A phenylalanine on one strand of the target, a DUF4286 family protein from Bacteroidales, lay at the heart of the binding site. The starting design, an 82-residue minibinder, surrounded its ring with a strand, a loop and a helix, while a second helix reached toward the target's tail.

Target sequence: MIILNTSFHVHVSLDEHFKTWVRNVYIPEALASGKLASPRFAALLIEVQEDCVSYAVSFEAATAEDAVEWHDNIGARLRAILHQRFGEGVVFFTTYMENLSLK

Starting binder: SPERVRVEVGDEGSLPYQITELRVAIKMTGYMIEDLEEEEREAAERGDEEEAREVREMVEQLREARAELRARLAEVEARAAQ

Predicted complex (target, then binder):
């Protein structure tokens, strides 16, 4: 089980438009692939960068191959849309992590 | 040894944009390390040696990823100063 997490750092002027896009486009399109499940959309409570709000959007994938394939295909298209709509007002990076069972 | 963590930071965009991405990723990786170090201590206190070892391996891989991001940041900063 792999956690695919993308951290977004969004200029405050774009915040509402970004959240709307994540809810209405990014997450639904990610789930439609069938490769990702268990969406989480959370705001970080710490200030990482001045004049920005930080978010984490994460999914679970069965394998690292599925997560990488999604990230490089559907994810790339969604990130291109993000760049076109929000420009340099949104900075992001991706982390892949093995999900460690708690029991 | 299995890869448990990978951090991907894009190399597209202007040099100032790349610098911002790298600085943010480095800072966030630091917070992840702190959180996992607490998880490791809690697992050890419960006597769950396997979980503690697995979490420690994740921490070590995050430290390696952060070192690579710091080296890359230095390279991009040098290019931006030219």
């Amino acid at each position: 089980m792999i956690i695919l997490n993308t951290s977004f750092h969004v200029h405050v002027s774009l915040d509402e438009h970004f959240k709307t896009w994540v809810r209405n486009v990014y997450i639904p399109e990610a789930l439609a692939s069938g490769k990702l499940a268990s969406p989480r959309f959370a705001a970080l409570l710490i200030e990482v960068q001045e004049d920005c709000v930080s978010y984490a959007v994460s999914f679970e994938a069965a394998t690292a191959e599925d997560a990488v394939e999604w990230h490089d295909n559907i994810g790339a298209r969604l990130r291109a849309i993000l760049h076109q709509r929000f420009g340099e007002g949104v900075v992001f990076f991706t982390t892949y992590m093995e999900n460690l069972s708690l029991k | 040894s299995p890869e448990r963590v990978r951090v991907e930071v894009g190399d597209e965009g202007s040099l100032p944009y790349q610098i911002t991405e790298l600085r943010v990723a480095i800072k966030m990786t630091g917070y992840m390390i702190e959180d996992l170090e607490e998880e490791e201590r809690e697992a050890a206190e419960r006597g769950d040696e396997e979980e503690a070892r697995e979490v420690r391996e994740m921490v070590e891989q995050l430290r390696e990823a952060r070192a690579e991001l710091r080296a890359r940041l230095a390279e991009v900063e040098a290019r931006a100063a030219q």

All structures and outcomes here were computed by a structure prediction model, not measured, and real binding may differ. Each round altered the incumbent, the best design so far. Substituted residues always belong to the binder.

Round one put isoleucine in place of Tyr31, which lay against target Ile46, and aspartate in place of Glu54, which touched target Leu100. The model suggested far looser binding than for the starting design. No reliable placement emerged, perhaps because the shorter side chains fell short of their partners.

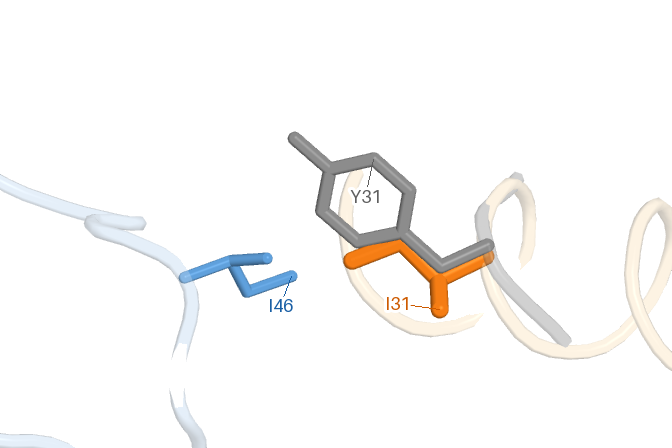
Isoleucine in place of Tyr31 near target Ile46, with the old side chain gray, the new one orange and the target blue. In every panel, a dashed line is a polar contact in that particular model; a bond that most other predictions lack is treated as absent in the text.

Round two tried glutamine in place of Met32, which grazed target Thr95 and Met97. This variant was expected to bind far less tightly than the incumbent. Its position became uncertain, suggesting that even this lightly touching spot preferred a nonpolar side chain to an amide.

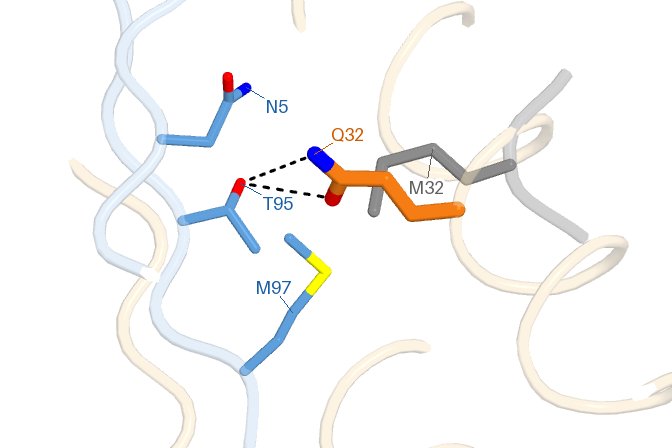
Glutamine in place of Met32, near target Asn5, Thr95 and Met97.

Round three combined histidine in place of Glu21, beside target Val91, with leucine in place of Glu54, beside target Leu100. Next to the incumbent, predicted binding was about equal, and neither was kept. Both contacts survived, and histidine added packing and a hydrogen bond to the backbone of target Phe92, possibly offset by packing lost at binder Val9 and Thr20.

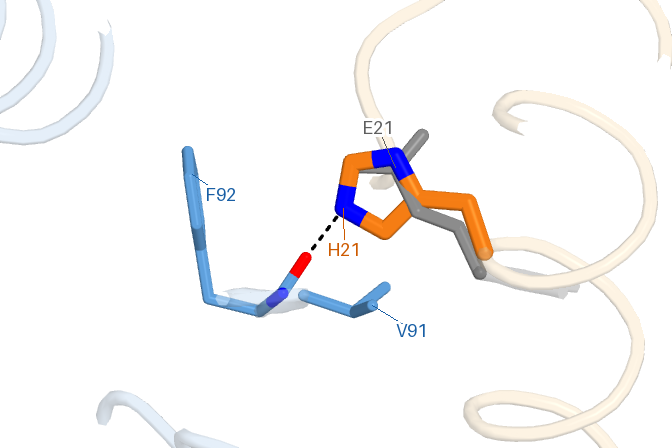
Histidine in place of Glu21, with target Val91 and Phe92.

Round four brought phenylalanine in place of Lys27, which touched target Val48 and hydrogen-bonded to its backbone, and isoleucine in place of Val59, which had no steady partner. Introducing them gave far looser predicted binding. The complex was poorly defined, plausibly because phenylalanine's ring cannot donate that hydrogen bond.

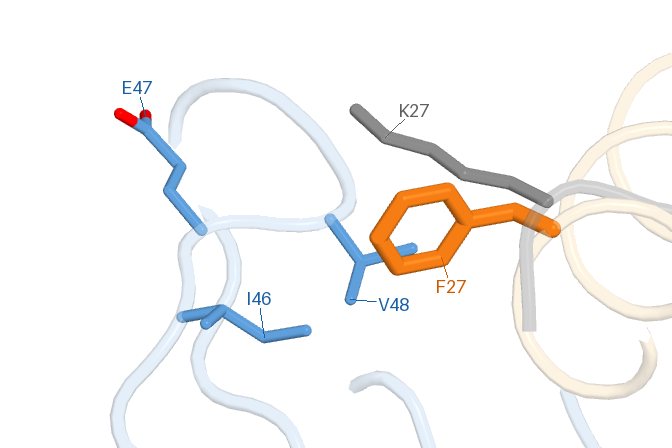
Phenylalanine in place of Lys27, near target Ile46, Glu47 and Val48.

Round five tested histidine in place of Arg6, which packed against target Tyr96 and paired with its backbone, and isoleucine in place of Val24, which touched target His9 and Val48. Afterward, the modeled complex showed greatly impaired binding. With no dependable structure, neither substitution could be singled out.

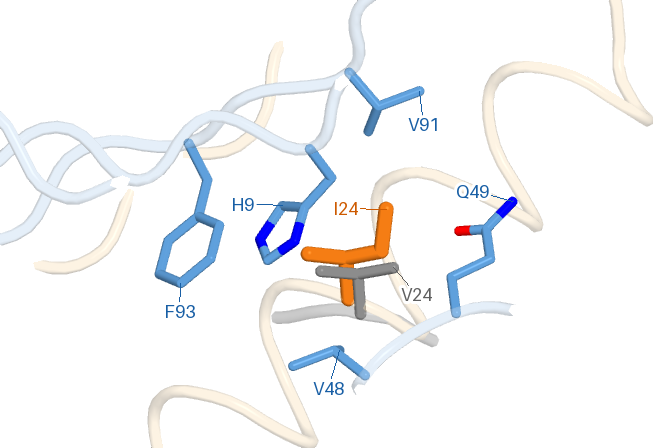
Isoleucine in place of Val24, near target His9, Val48 and Phe93.

Round six used arginine in place of Glu8, which paired with target Thr94 and touched Tyr96, and aspartate in place of Ala25, which rested on the target's central Phe93. This binder was predicted to stick far worse than the incumbent. It found no clear seat; pressing a carboxylate against an aromatic ring may have been costly.

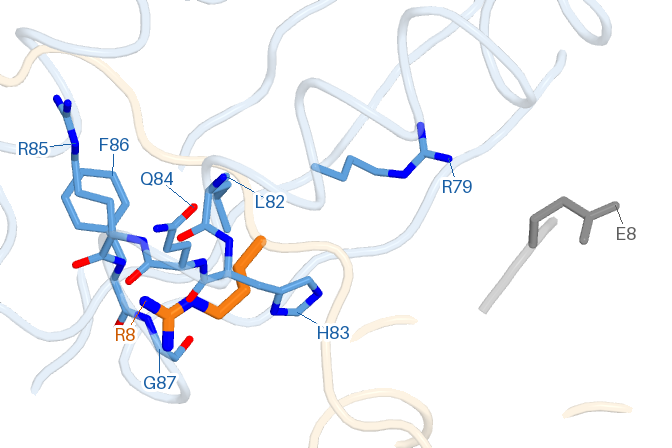
Arginine in place of Glu8, with target residues including Arg79, His83 and Phe86.

Round seven placed asparagine in place of Arg6 and phenylalanine in place of Ala25, the neighbors of target Tyr96 and Phe93 respectively. Modeling pointed to much looser binding. No convincing arrangement appeared, perhaps because a ring could not fit where a methyl group had sat.

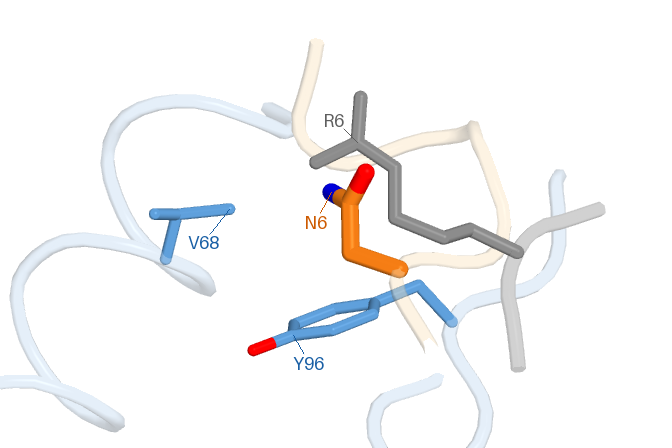
Asparagine in place of Arg6, near target Val68 and Tyr96.

Round eight introduced phenylalanine in place of Leu36 and glutamine in place of Glu39, first-helix residues without steady target contacts. The variant was expected to bind far more tightly, and it became the incumbent. Phe36 reached target Met97, binder Met28 gained target Ile46, and Gln39 stayed unengaged. Aromatic rings pack well against methionine, making Phe36 the likelier cause, although it was never tested alone.

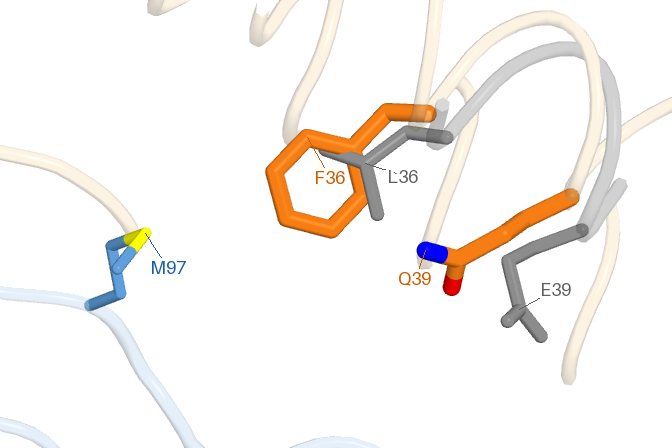
Phenylalanine in place of Leu36 and glutamine in place of Glu39, with target Met97.

Round nine tried threonine in place of Val7 and glutamate in place of Val9, both of which touched target Phe93. Against the incumbent, predicted binding was far worse. The model could not settle the binder, possibly because polar groups made poor cover for the ring.

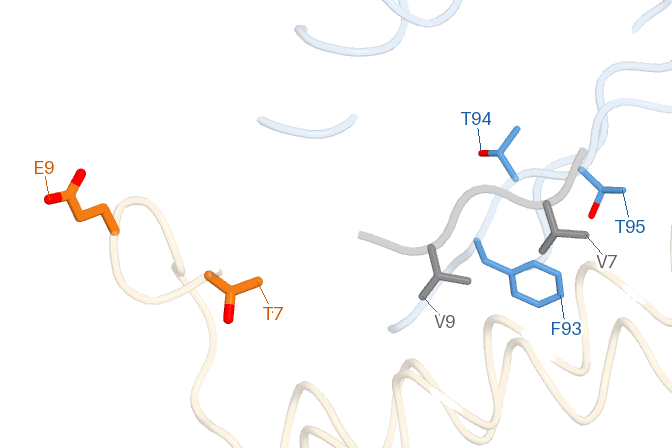
Threonine in place of Val7 and glutamate in place of Val9, near target Phe93, Thr94 and Thr95.

Round ten paired phenylalanine in place of Arg6, on target Tyr96, with valine in place of Lys27, which by then hydrogen-bonded to the backbones of target Glu47 and Val48. Making these substitutions gave much looser computed binding. Placement was again doubtful, and losing lysine's amine may have contributed, as in round four.

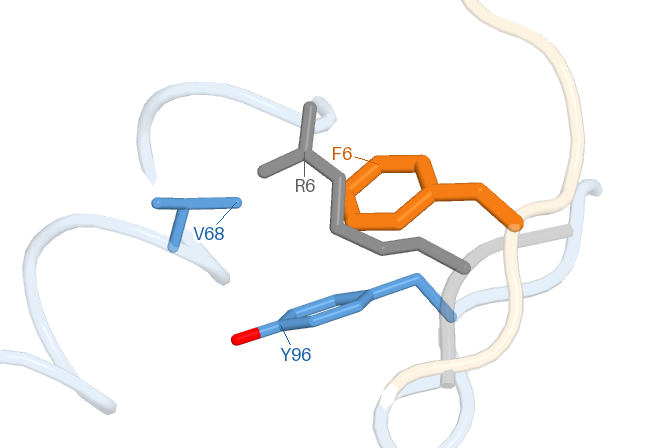
Phenylalanine in place of Arg6, near target Val68 and Tyr96.

Round eleven put phenylalanine in place of Glu51, which only brushed target Ser101, Leu102 and Lys103. The modeled complex then showed improved binding, and the substitution was carried forward. The ring lay against target Leu100, Ser101 and Leu102, probably suiting those leucines better than a carboxylate, though binder Thr20 lost target Val91.

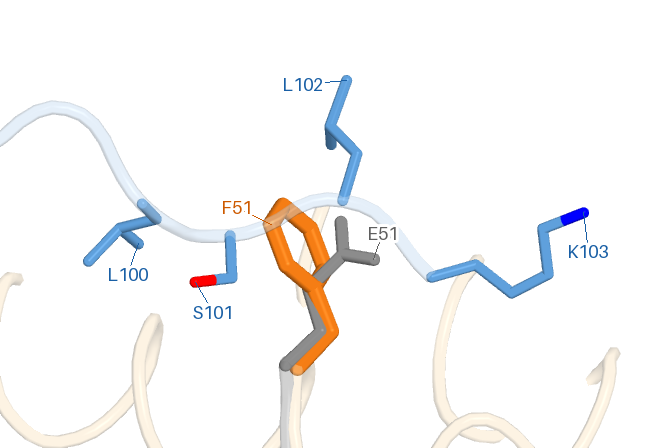
Phenylalanine in place of Glu51, with target Leu100 through Lys103.

Round twelve tested alanine in place of Val5, a strand residue resting on target Met97. The resulting binder was predicted to hold on far worse than the incumbent. No trustworthy complex formed, suggesting that valine's bulk helped anchor the strand.

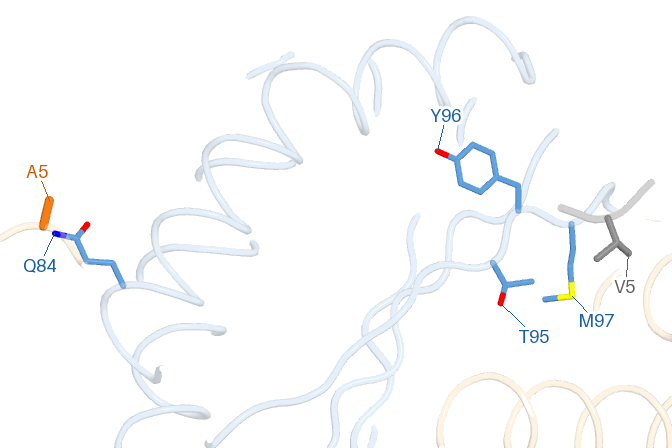
Alanine in place of Val5, near target Thr95, Tyr96 and Met97.

Round thirteen used arginine in place of Ala44, which made no lasting target contact. The model suggested essentially unchanged binding, and the incumbent stayed. Arginine found no partner either, presumably lying too far away, although binder Lys27 lost its bond to target Val48.

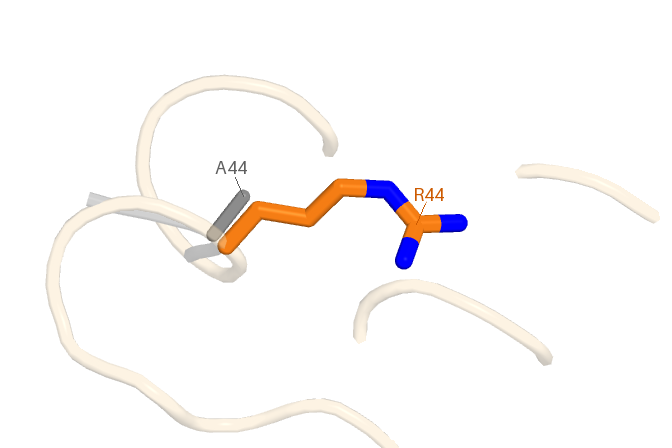
Arginine in place of Ala44, with no target residue close enough to draw.

Round fourteen brought asparagine in place of Glu21, on target Val91, and proline in place of Ala25, on target Phe93. The variant was expected to bind less tightly than the incumbent. Both contacts persisted and asparagine bonded to target Phe92's backbone, but binder Val9 left Phe93. Proline, lacking a backbone amide hydrogen, may have strained the helix.

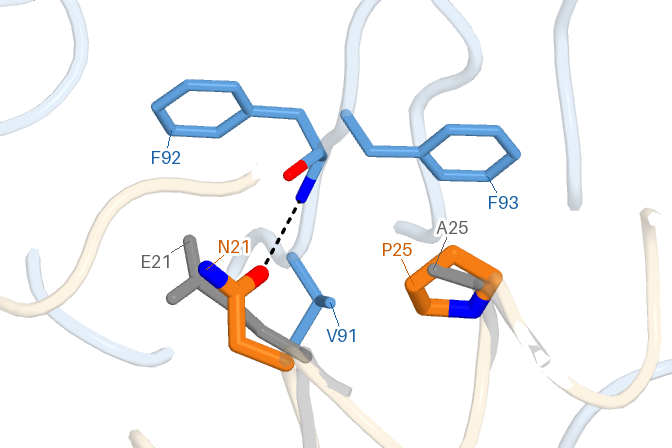
Asparagine in place of Glu21 and proline in place of Ala25, with target Val91 through Phe93.

Round fifteen tried tyrosine in place of both Arg6, on target Tyr96, and Val24, on target His9 and Val48. Compared with the incumbent, modeled binding was worse. Tyr6 preserved the strand pairing, while Tyr24 spread widely, hydrogen-bonding to target Ser54 and the backbone of Phe8. Binder Met28 lost target His9 and Val48, so the larger ring may have gained contacts by crowding a neighbor.

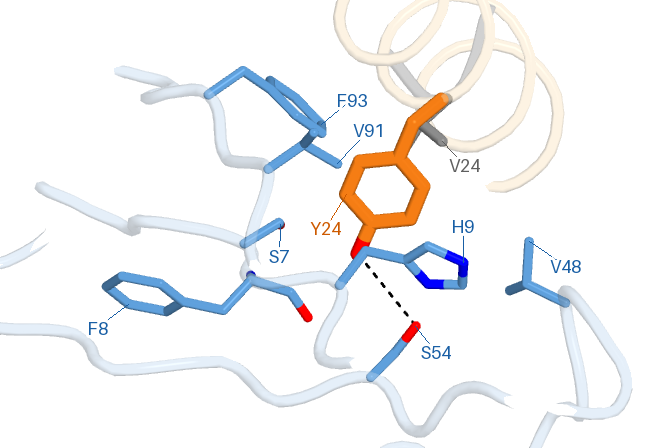
Tyrosine in place of Val24, with target Phe8, His9, Val48, Ser54 and Phe93.

Round sixteen combined glutamine in place of Glu21, on target Val91, with valine in place of Met28, which spanned target His9, Leu44, Val48 and Phe93. Introducing both gave tighter predicted binding and a new incumbent. Gln21 added a hydrogen bond to target Phe92's backbone, Val28 kept only Phe93, and binder Met32 settled on target Thr95. That bond had appeared before without an overall gain, so repacking may have mattered too.

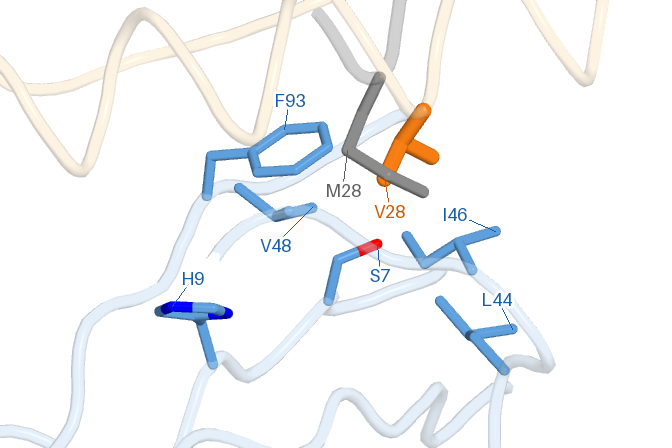
Valine in place of Met28, near target His9, Leu44, Val48 and Phe93.

Round seventeen put histidine in place of Ser14, which hydrogen-bonded to target Glu88, and valine in place of Tyr17, which covered target Glu88 and Val91. Following this, the computed complex showed severely impaired binding. His14 had no steady partner and Val17 reached only Glu88, so lost hydrogen bonds and lost packing were both plausible causes.

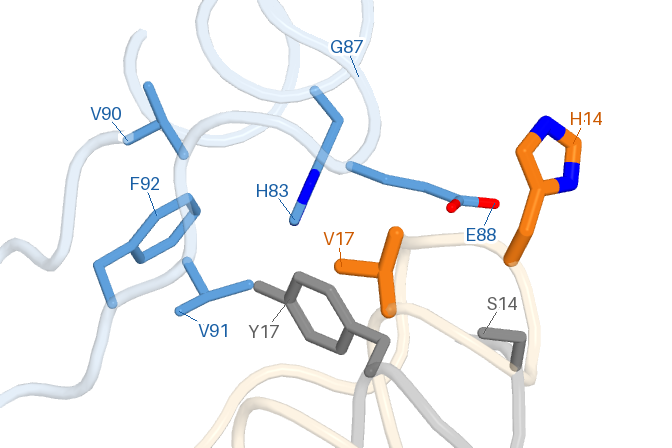
Histidine in place of Ser14 and valine in place of Tyr17, near target Glu88 and Val91.

Round eighteen tested leucine in place of Val9, a loop residue on target Phe93. This binder was predicted to stick about as well as the incumbent and was not adopted. Leucine merely skimmed target Phe92 and Phe93, and binder Val7 lost Phe93, but a new bond from binder Tyr17 to target Phe92's backbone perhaps compensated.

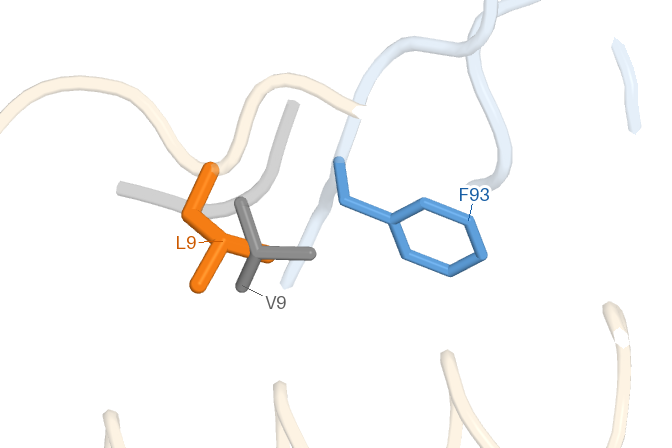
Leucine in place of Val9, with target Phe93.

Round nineteen introduced methionine in place of Arg6 and leucine in place of Glu8, the backbone partners of target Tyr96 and Thr94. The modeled complex suggested far looser binding than the incumbent's. Yet both pairings held, and leucine packed against target His71, Thr94 and Tyr96, so the contacts did not explain the loss.

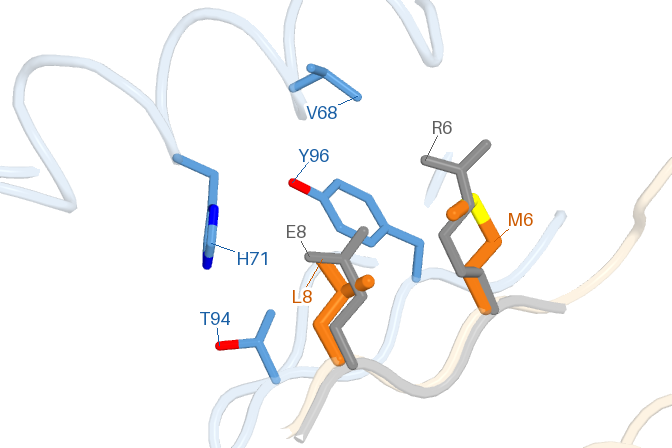
Methionine in place of Arg6 and leucine in place of Glu8, with target His71, Thr94 and Tyr96.

The best design overall came from round sixteen and carried Gln21, Val28, Phe36, Gln39 and Phe51. It was predicted to bind far better than the start, through a confidently modeled interface.

Final binder: SPERVRVEVGDEGSLPYQITQLRVAIKVTGYMIEDFEEQEREAAERGDEEFAREVREMVEQLREARAELRARLAEVEARAAQ

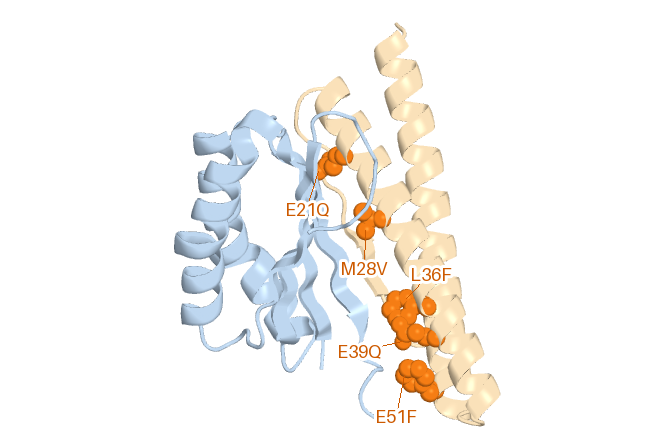
The final complex, with the target pale blue, the binder pale orange and the substituted side chains as orange spheres.

The predictions favored a binder strand whose backbone paired, at Arg4, Arg6 and Glu8, with target Glu98, Tyr96 and Thr94. They favored compact nonpolar side chains at binder positions 7, 9, 24, 25 and 28 around target Phe93, along with Val5, Met32, and aromatic rings at 36 and 51 for target Met97 and Leu100. At the margins, the best model kept binder Tyr17 and Tyr31 for packing, and Ser14, Gln21 and Lys27 for hydrogen bonds.

The predictions most directly disfavored shrinking binder Val5 or making Met32 polar. Every variant replacing binder Arg6, Glu8, Val24, Ala25 or Lys27 also fared worse, as did polar groups at 7 and 9, but those substitutions came in pairs, leaving their individual costs uncertain.